Client: The target is an antibiotic biosynthesis monooxygenase from Alphaproteobacteria: MIDRALFVRIEAKEGKEDEVEEFLRKALADVNEEEGTINWYAVKFGSRDFAIFDTFGSEKDRLAHLAGKVGRALIAHTPTLLHGIPKIEHAEVLASK

The starting minibinder is: SKREKYEEEIRELRKKAKELLKRASPEEREEIRELFDLFFDIIDDLEDYLYGDDDDDDGDDDDDDDTLEYKLNEMFDMMEELIRYREKKIERQ

The two are predicted to dock like this:
Amino acid sequence: MIDRALFVRIEAKEGKEDEVEEFLRKALADVNEEEGTINWYAVKFGSRDFAIFDTFGSEKDRLAHLAGKVGRALIAHTPTLLHGIPKIEHAEVLASK
Amino acid sequence: SKREKYEEEIRELRKKAKELLKRASPEEREEIRELFDLFFDIIDDLEDYLYGDDDDDDGDDDDDDDTLEYKLNEMFDMMEELIRYREKKIERQ
Repeated sequence: MIDRALFVRIEAKEGKEDEVEEFLRKALADVNEEEGTINWYAVKFGSRDFAIFDTFGSEKDRLAHLAGKVGRALIAHTPTLLHGIPKIEHAEVLASK
Repeated sequence: SKREKYEEEIRELRKKAKELLKRASPEEREEIRELFDLFFDIIDDLEDYLYGDDDDDDGDDDDDDDTLEYKLNEMFDMMEELIRYREKKIERQ
């Protein structure tokens, strides 16, 4: 059952927009290796605003993703690529198709 | 116990982060604090899941708990690297 999610908002530093986009595009390969990550969407809203919405079947799978390669890489690249830190929100999935 | 060892490692990392913040410039201090707080929140969630209340939330936690324990250790290693990176940056200022 899909019932857990993360909503992560990301703002790129000025001049780092393409690098953040490339990071997100490349992350798909690592996310595909995560059995517990059911849906994963990386989206762009404007020149520097991005978000990730992803879903899980358990709290354990959500933690495993958050502490996984992509999560760790996002945190590690924060000082060089991001304006501020990622804004991470835990959520319940009320409905999905 | 493993929990006591991890809590001691977390305590040592928090001490190192605190010392780094004392050395950081005022402009960088808040950024460093926010990043480290995010990182420690994830570590705390991992520890709480693995070693929280005495009540196990399922009976087959060996393999999956080992995987999460591995990730906890990777978070420790990354935090050490982030602290070292920031220490070198401060020394060069």

Consultant: Every structure and binding effect here comes from computational prediction, not measurement.

Client: Is the E34D/E74L variant predicted to bind worse than the starting design?

Consultant: Yes, far worse. Binder Glu34 rests against target Ile85, and Glu74 against target Arg72. Aspartate shortens the first side chain and leucine removes a negative charge beside the arginine, but with no reliable pose, neither can be singled out.

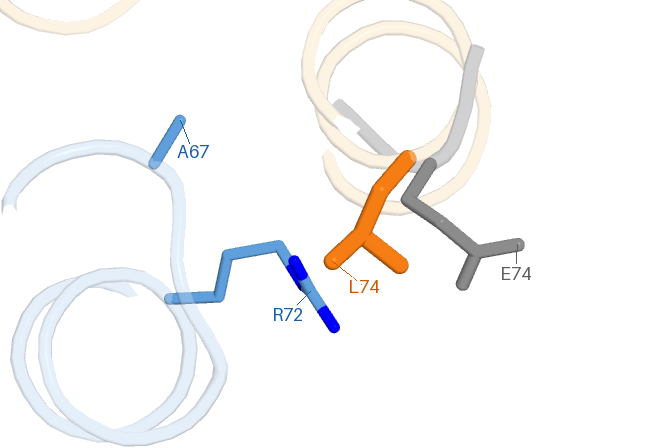
E74L overlaid on the earlier pose near target Ala67 and Arg72, with the old side chain gray, the new orange and target residues blue. These views use one predicted model apiece and draw its polar contacts as dashes; the text follows the consensus of the predictions, so the two can differ.

Client: Evaluate I42F/L68Y against the baseline.

Consultant: It probably underperforms by a wide margin. Binder Ile42 grazes target Leu66, Ala67 and Ile75, while Leu68 lies against target Lys60 and Ala64. Aromatic rings may crowd these spots, though the complex is too uncertain to tell.

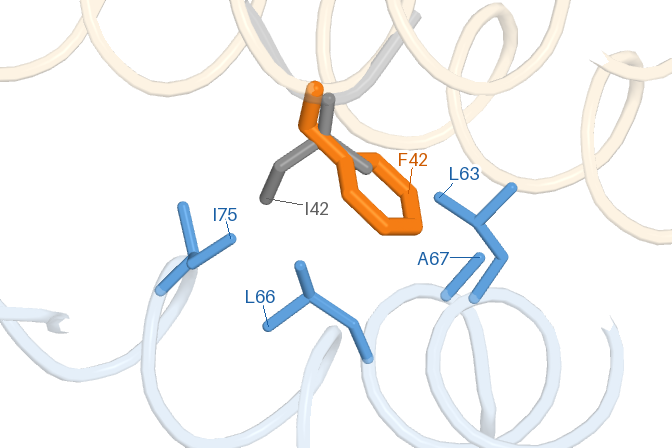
I42F overlaid on the earlier pose near target Leu63, Leu66, Ala67 and Ile75.

Client: With L38Q/D64N/L68P/R86T, would binding suffer?

Consultant: Yes, severely, the prediction says, and no dependable pose emerges. Glutamine puts a polar group against target Ile85, Pro86 and Ile88, and asparagine cannot keep binder Asp64's salt bridge to target Lys60. Proline may disturb the binder's third helix, and threonine has less reach toward target Pro79.

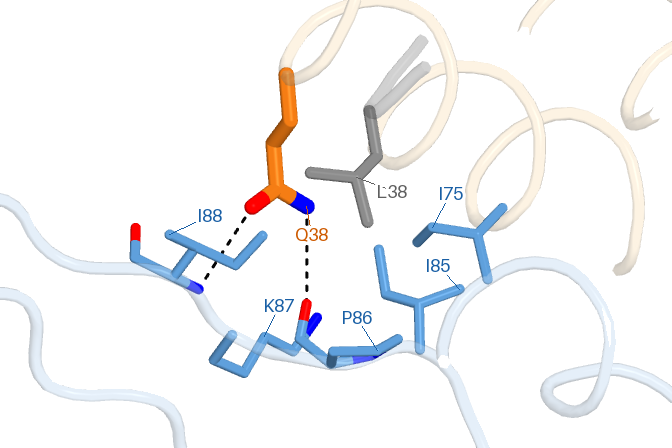
L38Q with target Ile75, Ile85, Pro86, Lys87 and Ile88.

Client: What's the binding outcome of I42R/Y49R/M75H/L82I?

Consultant: A large predicted reduction, with no trustworthy placement. Binder Ile42, Tyr49 and Met75 face a stretch including target Leu63, Leu66 and Ala67, and Leu82 skims target Ile75 and Ala76. Arginines and histidine plausibly suit this greasy surface poorly, especially with target Lys60 and Arg72 nearby.

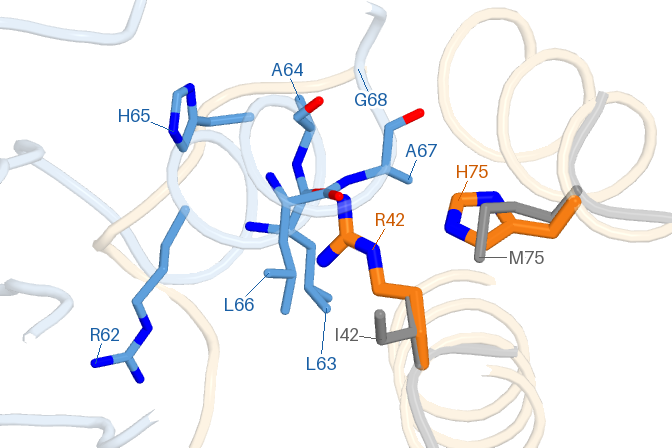
I42R and M75H overlaid on the earlier pose beside target Arg62 through Gly68.

Client: Should R86Y go into the affinity-maturation round?

Consultant: Yes; it seems to boost predicted binding greatly, and becomes the baseline. Like the arginine, binder Tyr86 touches target Pro79, but a flat aromatic ring is probably a better partner for proline. Binder Leu82 and Tyr85 now also meet that proline, and Tyr85 reaches target Thr80.

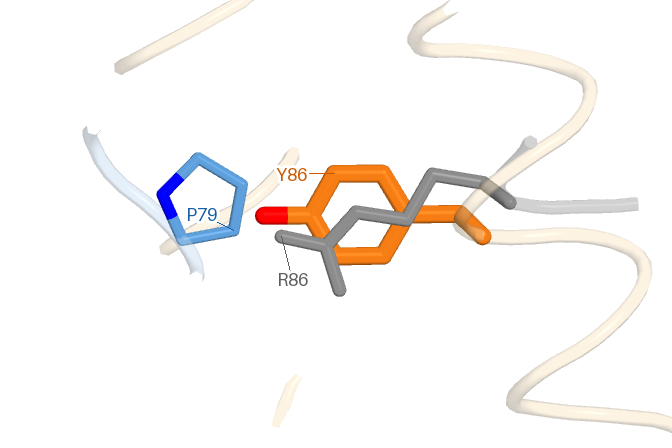
R86Y with target Pro79.

Client: Which direction does affinity move with Y49E/E74W/M75W/Y85I?

Consultant: Sharply downward, as modelled. The binder gives up Tyr49 on target Lys60, Tyr85 on target Pro79 and Thr80, and Glu74's salt bridge to target Arg72. Neighboring tryptophans may also overfill the space around target Ala67 and Arg72, but no credible pose is available to check.

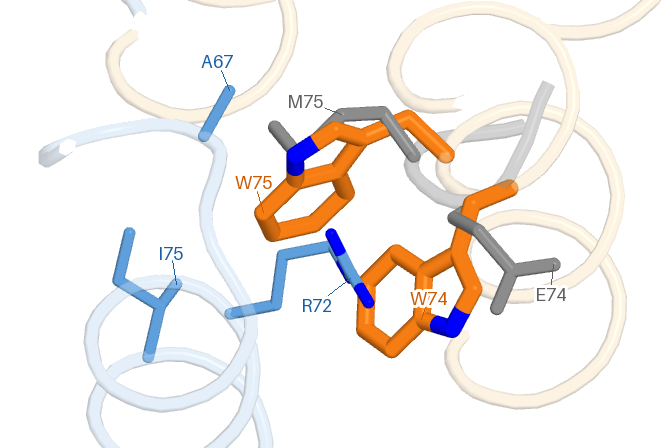
M75W and E74W overlaid on the earlier pose near target Ala67, Arg72 and Ile75.

Client: Is M78W worse than the baseline?

Consultant: Yes, it is predicted to be worse. Binder Met78, in the third helix, sits against target Arg72 and Ala76. Tryptophan keeps both and adds target Ala73, while binder Leu35 gains target Ile75. Those extra contacts don't explain the decline; perhaps the large ring fits awkwardly.

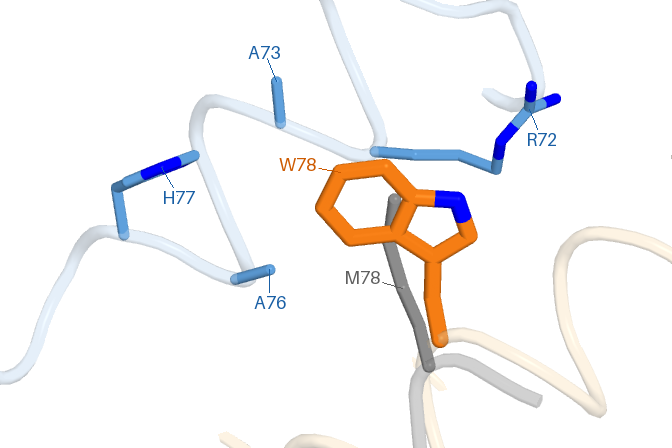
M78W with target Arg72, Ala73, Ala76 and His77.

Client: Evaluate D65N/K71N.

Consultant: It probably outperforms the baseline, and both mutations carry forward. Binder Lys71 lies against target Ala67 and Gly68; asparagine keeps Ala67 and hydrogen-bonds to target Arg72 and the Ala64 backbone. Removing a positive charge near that arginine may help too. In the binder's loop, Asn65 hydrogen-bonds to target Lys60, which aspartate only brushes.

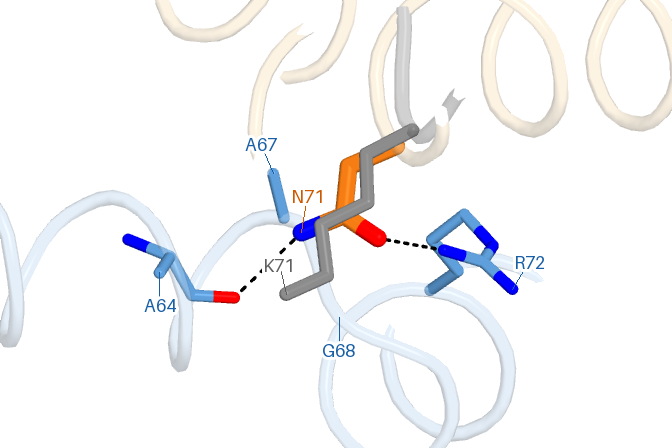
K71N with target Ala64, Ala67, Gly68 and Arg72.

Client: Would binding suffer with E31F/Y49W?

Consultant: No, it is expected to hold steady, so the baseline stays. Binder Glu31 hardly reaches target Pro79, whereas phenylalanine covers it along with target Thr78, Gly84 and Ile85. Trp49 meets target Lys60 as tyrosine does, and binder Asp64 loses its salt bridge there. Gains and losses may cancel.

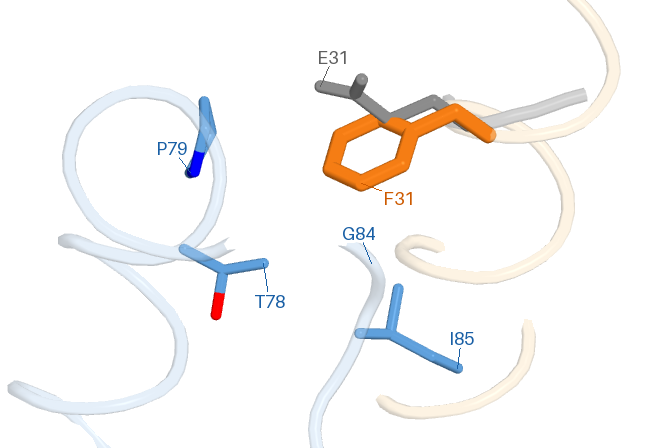
E31F with target Thr78, Pro79, Gly84 and Ile85.

Client: What's the outcome of L46V/E74K?

Consultant: No meaningful predicted shift, and neither is kept. The shorter binder Val46 holds target Leu63 but releases Ala67, while binder Tyr49 picks up Leu63. Lys74 still touches target Arg72 without a salt bridge, and binder Asp64 trades its salt bridge to target Lys60 for a backbone hydrogen bond. Both charge pairs appear dispensable.

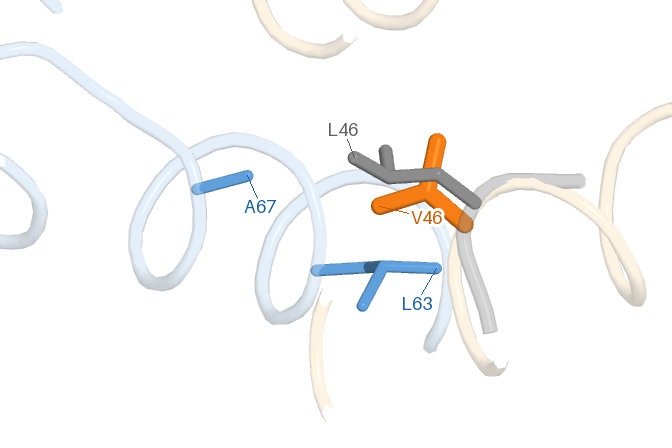
L46V with target Leu63 and Ala67.

Client: Should L46V/M78F go into the maturation round?

Consultant: No; the pair seems to undermine predicted binding. Val46 brings the same rearrangements as before, and binder Phe78 touches target Arg72 and Ala76 just as methionine does. The ring might fit poorly in these surroundings, but the contacts offer no clear cause.

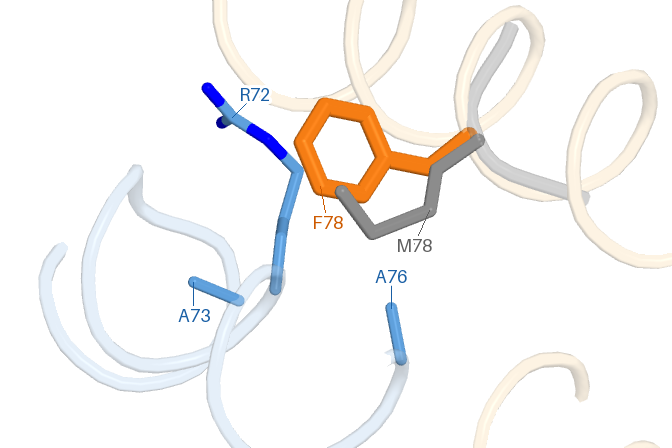
M78F with target Arg72, Ala73 and Ala76.

Client: Which way does affinity move with L38I/N71F?

Consultant: Steeply downward in the prediction. Binder Ile38 keeps leucine's partners, target Ile75, Ile85 and Ile88. Phe71 lies over target Ala64, Ala67 and Gly68 but cannot make asparagine's hydrogen bonds, and binder Glu74 loses its salt bridge to target Arg72. The missing hydrogen bonds are the likelier cause, though isoleucine may contribute.

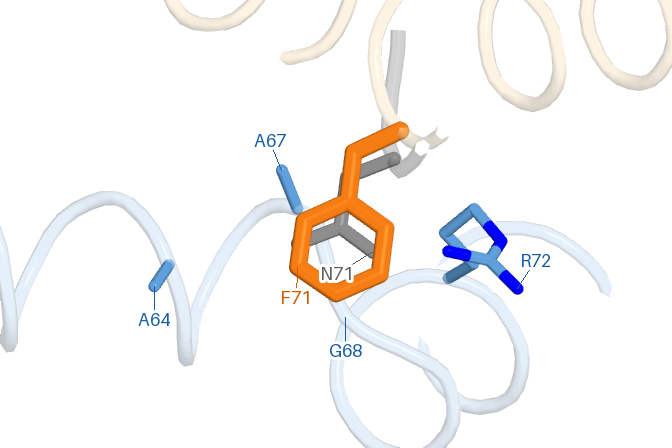
N71F with target Ala64, Ala67, Gly68 and Arg72.

Client: Is M75K/L82D worse than the baseline?

Consultant: Yes, its predicted binding is much worse. Binder Lys75 adds target Ala67 but brings positive charge against target Arg72. Asp82 sets a carboxylate on target Ala76 and Pro79, which cannot compensate it. Binder Leu38 and Phe39 also lose target Ile75, suggesting a loosened hydrophobic center.

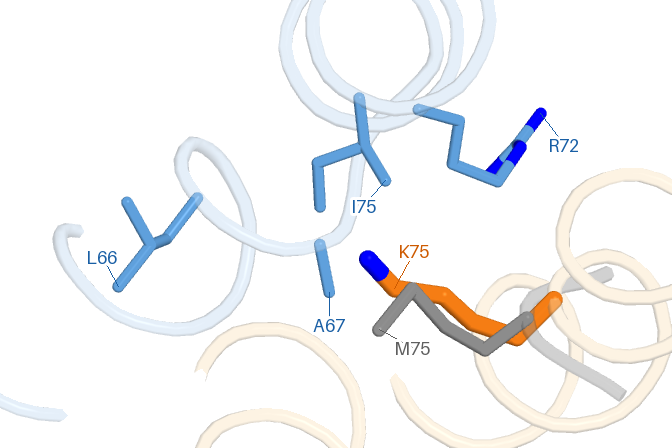
M75K with target Leu66, Ala67, Arg72 and Ile75.

Client: Evaluate E34M/L35Y/F39D/L46R.

Consultant: It probably falls far short of the baseline, and yields no convincing pose. All these positions lie on the binder's second helix. Glu34 and Leu35 share target Ile85, Phe39 covers target Ile75 and Ala76, and Leu46 covers target Leu63 and Ala67. Charges at those last two nonpolar sites are plausible culprits.

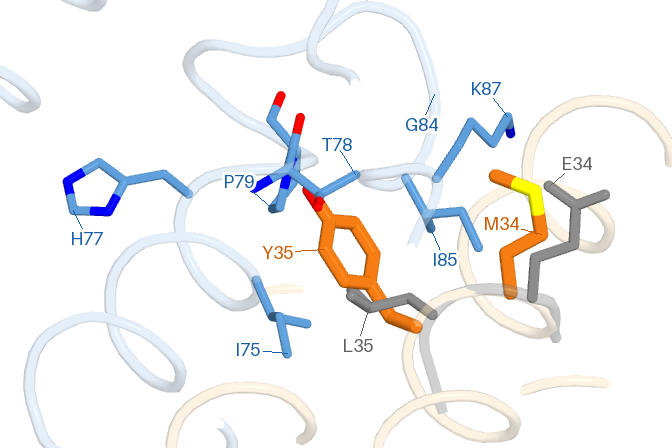
L35Y and E34M overlaid on the earlier pose near target Ile75, Thr78, Pro79 and Ile85.

Client: Would F39Y/M75E make binding suffer?

Consultant: No, modelled binding holds steady, and the baseline is unchanged. Binder Tyr39 retains phenylalanine's contact with target Ile75 and adds hydrogen bonds to the backbone of target Arg72 and Ala76. Glu75 rests on Arg72 as methionine does, without a salt bridge. Polar groups seem tolerable here when they suit their neighbors.

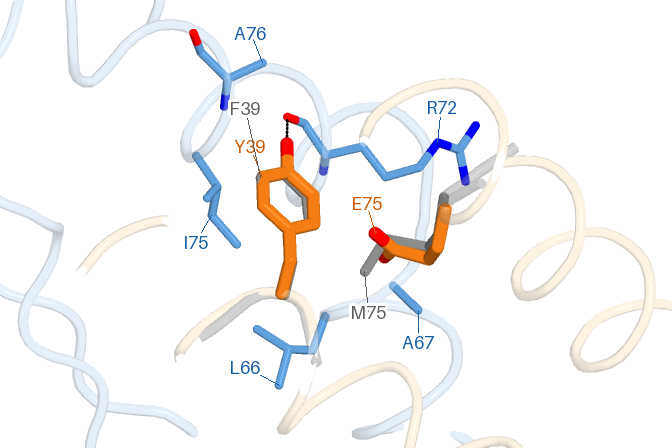
F39Y and M75E with target Leu66, Ala67, Arg72, Ile75 and Ala76.

Client: What's the outcome of N65D/Y86W?

Consultant: No appreciable computed change, so neither is adopted. Binder Asp65 replaces a hydrogen bond to target Lys60 with a salt bridge, while Asp64 and Glu74 lose theirs. Trp86 stays on target Pro79, suggesting either ring serves. This also hints that Asn71 matters more than Asn65 in the earlier gain.

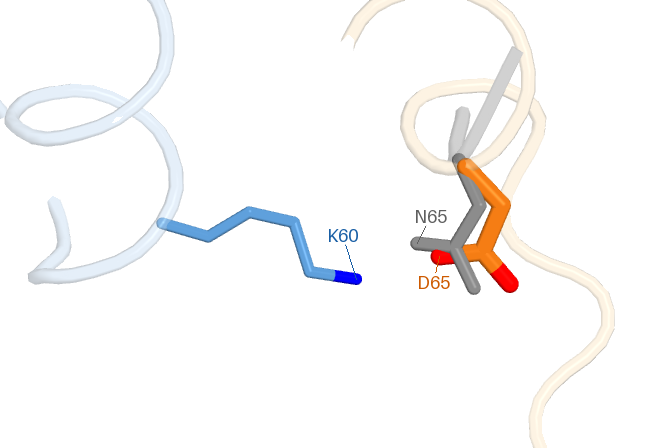
N65D with target Lys60.

Client: Should L35M/L46V/M75L/M78F go into the maturation round?

Consultant: Yes; the set seems to boost predicted binding and becomes the baseline. Binder Met35 keeps target Ile75 and shifts from Thr78 and Ile85 to Ala76 and Pro79. Leu75 holds target Arg72 and adds Ala67, which Val46 releases, while Phe78 keeps methionine's partners. Binder Glu31 gains a salt bridge to target Lys13 and Tyr49 reaches target Glu59 and Leu63, though Glu34 and Asp45 lose contacts. Since L46V/M78F alone fares worse, Met35, Leu75 or both probably let that pair fit.

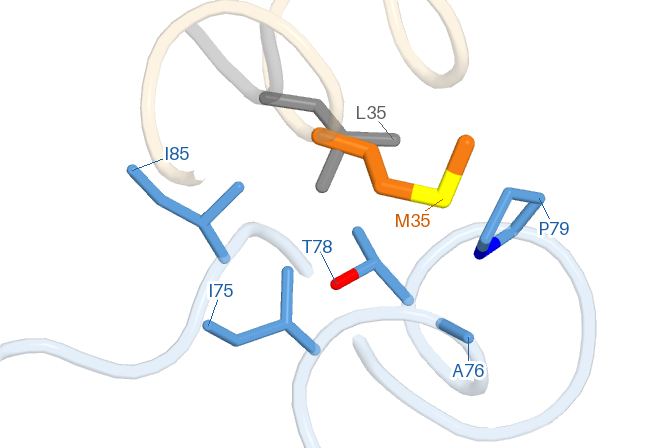
L35M with target Ile75, Ala76, Thr78, Pro79 and Ile85.

Client: Which direction does affinity move with R3K/M79L?

Consultant: Nowhere; the prediction stays put, as does the baseline. Both are conservative swaps, in the binder's first and third helices, and neither position consistently touches the target before or after.

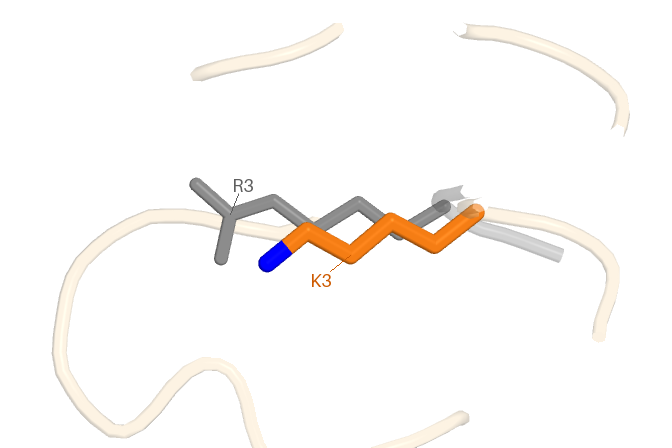
R3K, with no target residue close enough to draw.

Client: Is G52P worse than the baseline?

Consultant: No, it is predicted to be equivalent and is not kept. Proline should stiffen this binder loop, but neither residue makes lasting contact with the target.

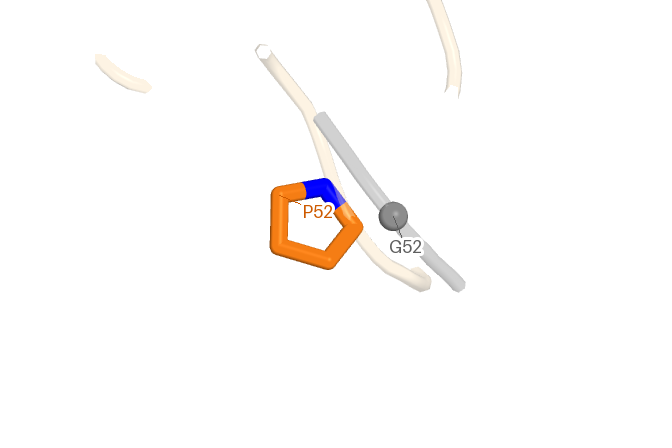
G52P, with no target residue close enough to draw.

Client: Which design is best overall?

Consultant: The one carrying L35M/L46V/D65N/K71N/M75L/M78F/R86Y, with a confidently modelled interface and far better predicted binding than the start: SKREKYEEEIRELRKKAKELLKRASPEEREEIREMFDLFFDIIDDVEDYLYGDDDDDDGDDDDDNDTLEYNLNELFDFMEELIRYYEKKIERQ

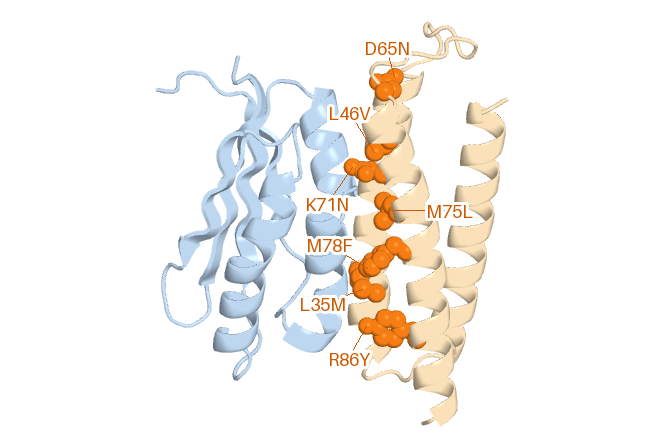
The final complex, with the target pale blue, the binder pale orange and side chains differing from the start as orange spheres.

Client: What does this target want from a binder?

Consultant: The predictions favor a largely hydrophobic face built from two helices. On one, binder Met35, Leu38 and Phe39 surround target Ile75, with Leu38 extending to target Ile85 and Ile88. Ile42, Val46 and Tyr49 continue over target Ala67, Leu66, Leu63 and Lys60. On the other, binder Leu68, Leu75 and Phe78 run from target Lys60 past Arg72 to Ala76.

They also favor a small hydrogen-bonding residue at binder position 71, facing the target's Ala64 backbone, and an aromatic at 86. Tyrosine there is the only isolated mutation with a predicted gain, although its contact with target Pro79 is not prominent in the final model. Salt bridges to target Lys60 and Arg72 appear optional.

The predictions disfavor tryptophan at binder position 78, and phenylalanine there without suitable neighbors. Less certainly, because these changes come in combinations, they argue against charges at 39, 42, 46 and 82, lysine at 75, and aromatic rings at 42, 68 and 71.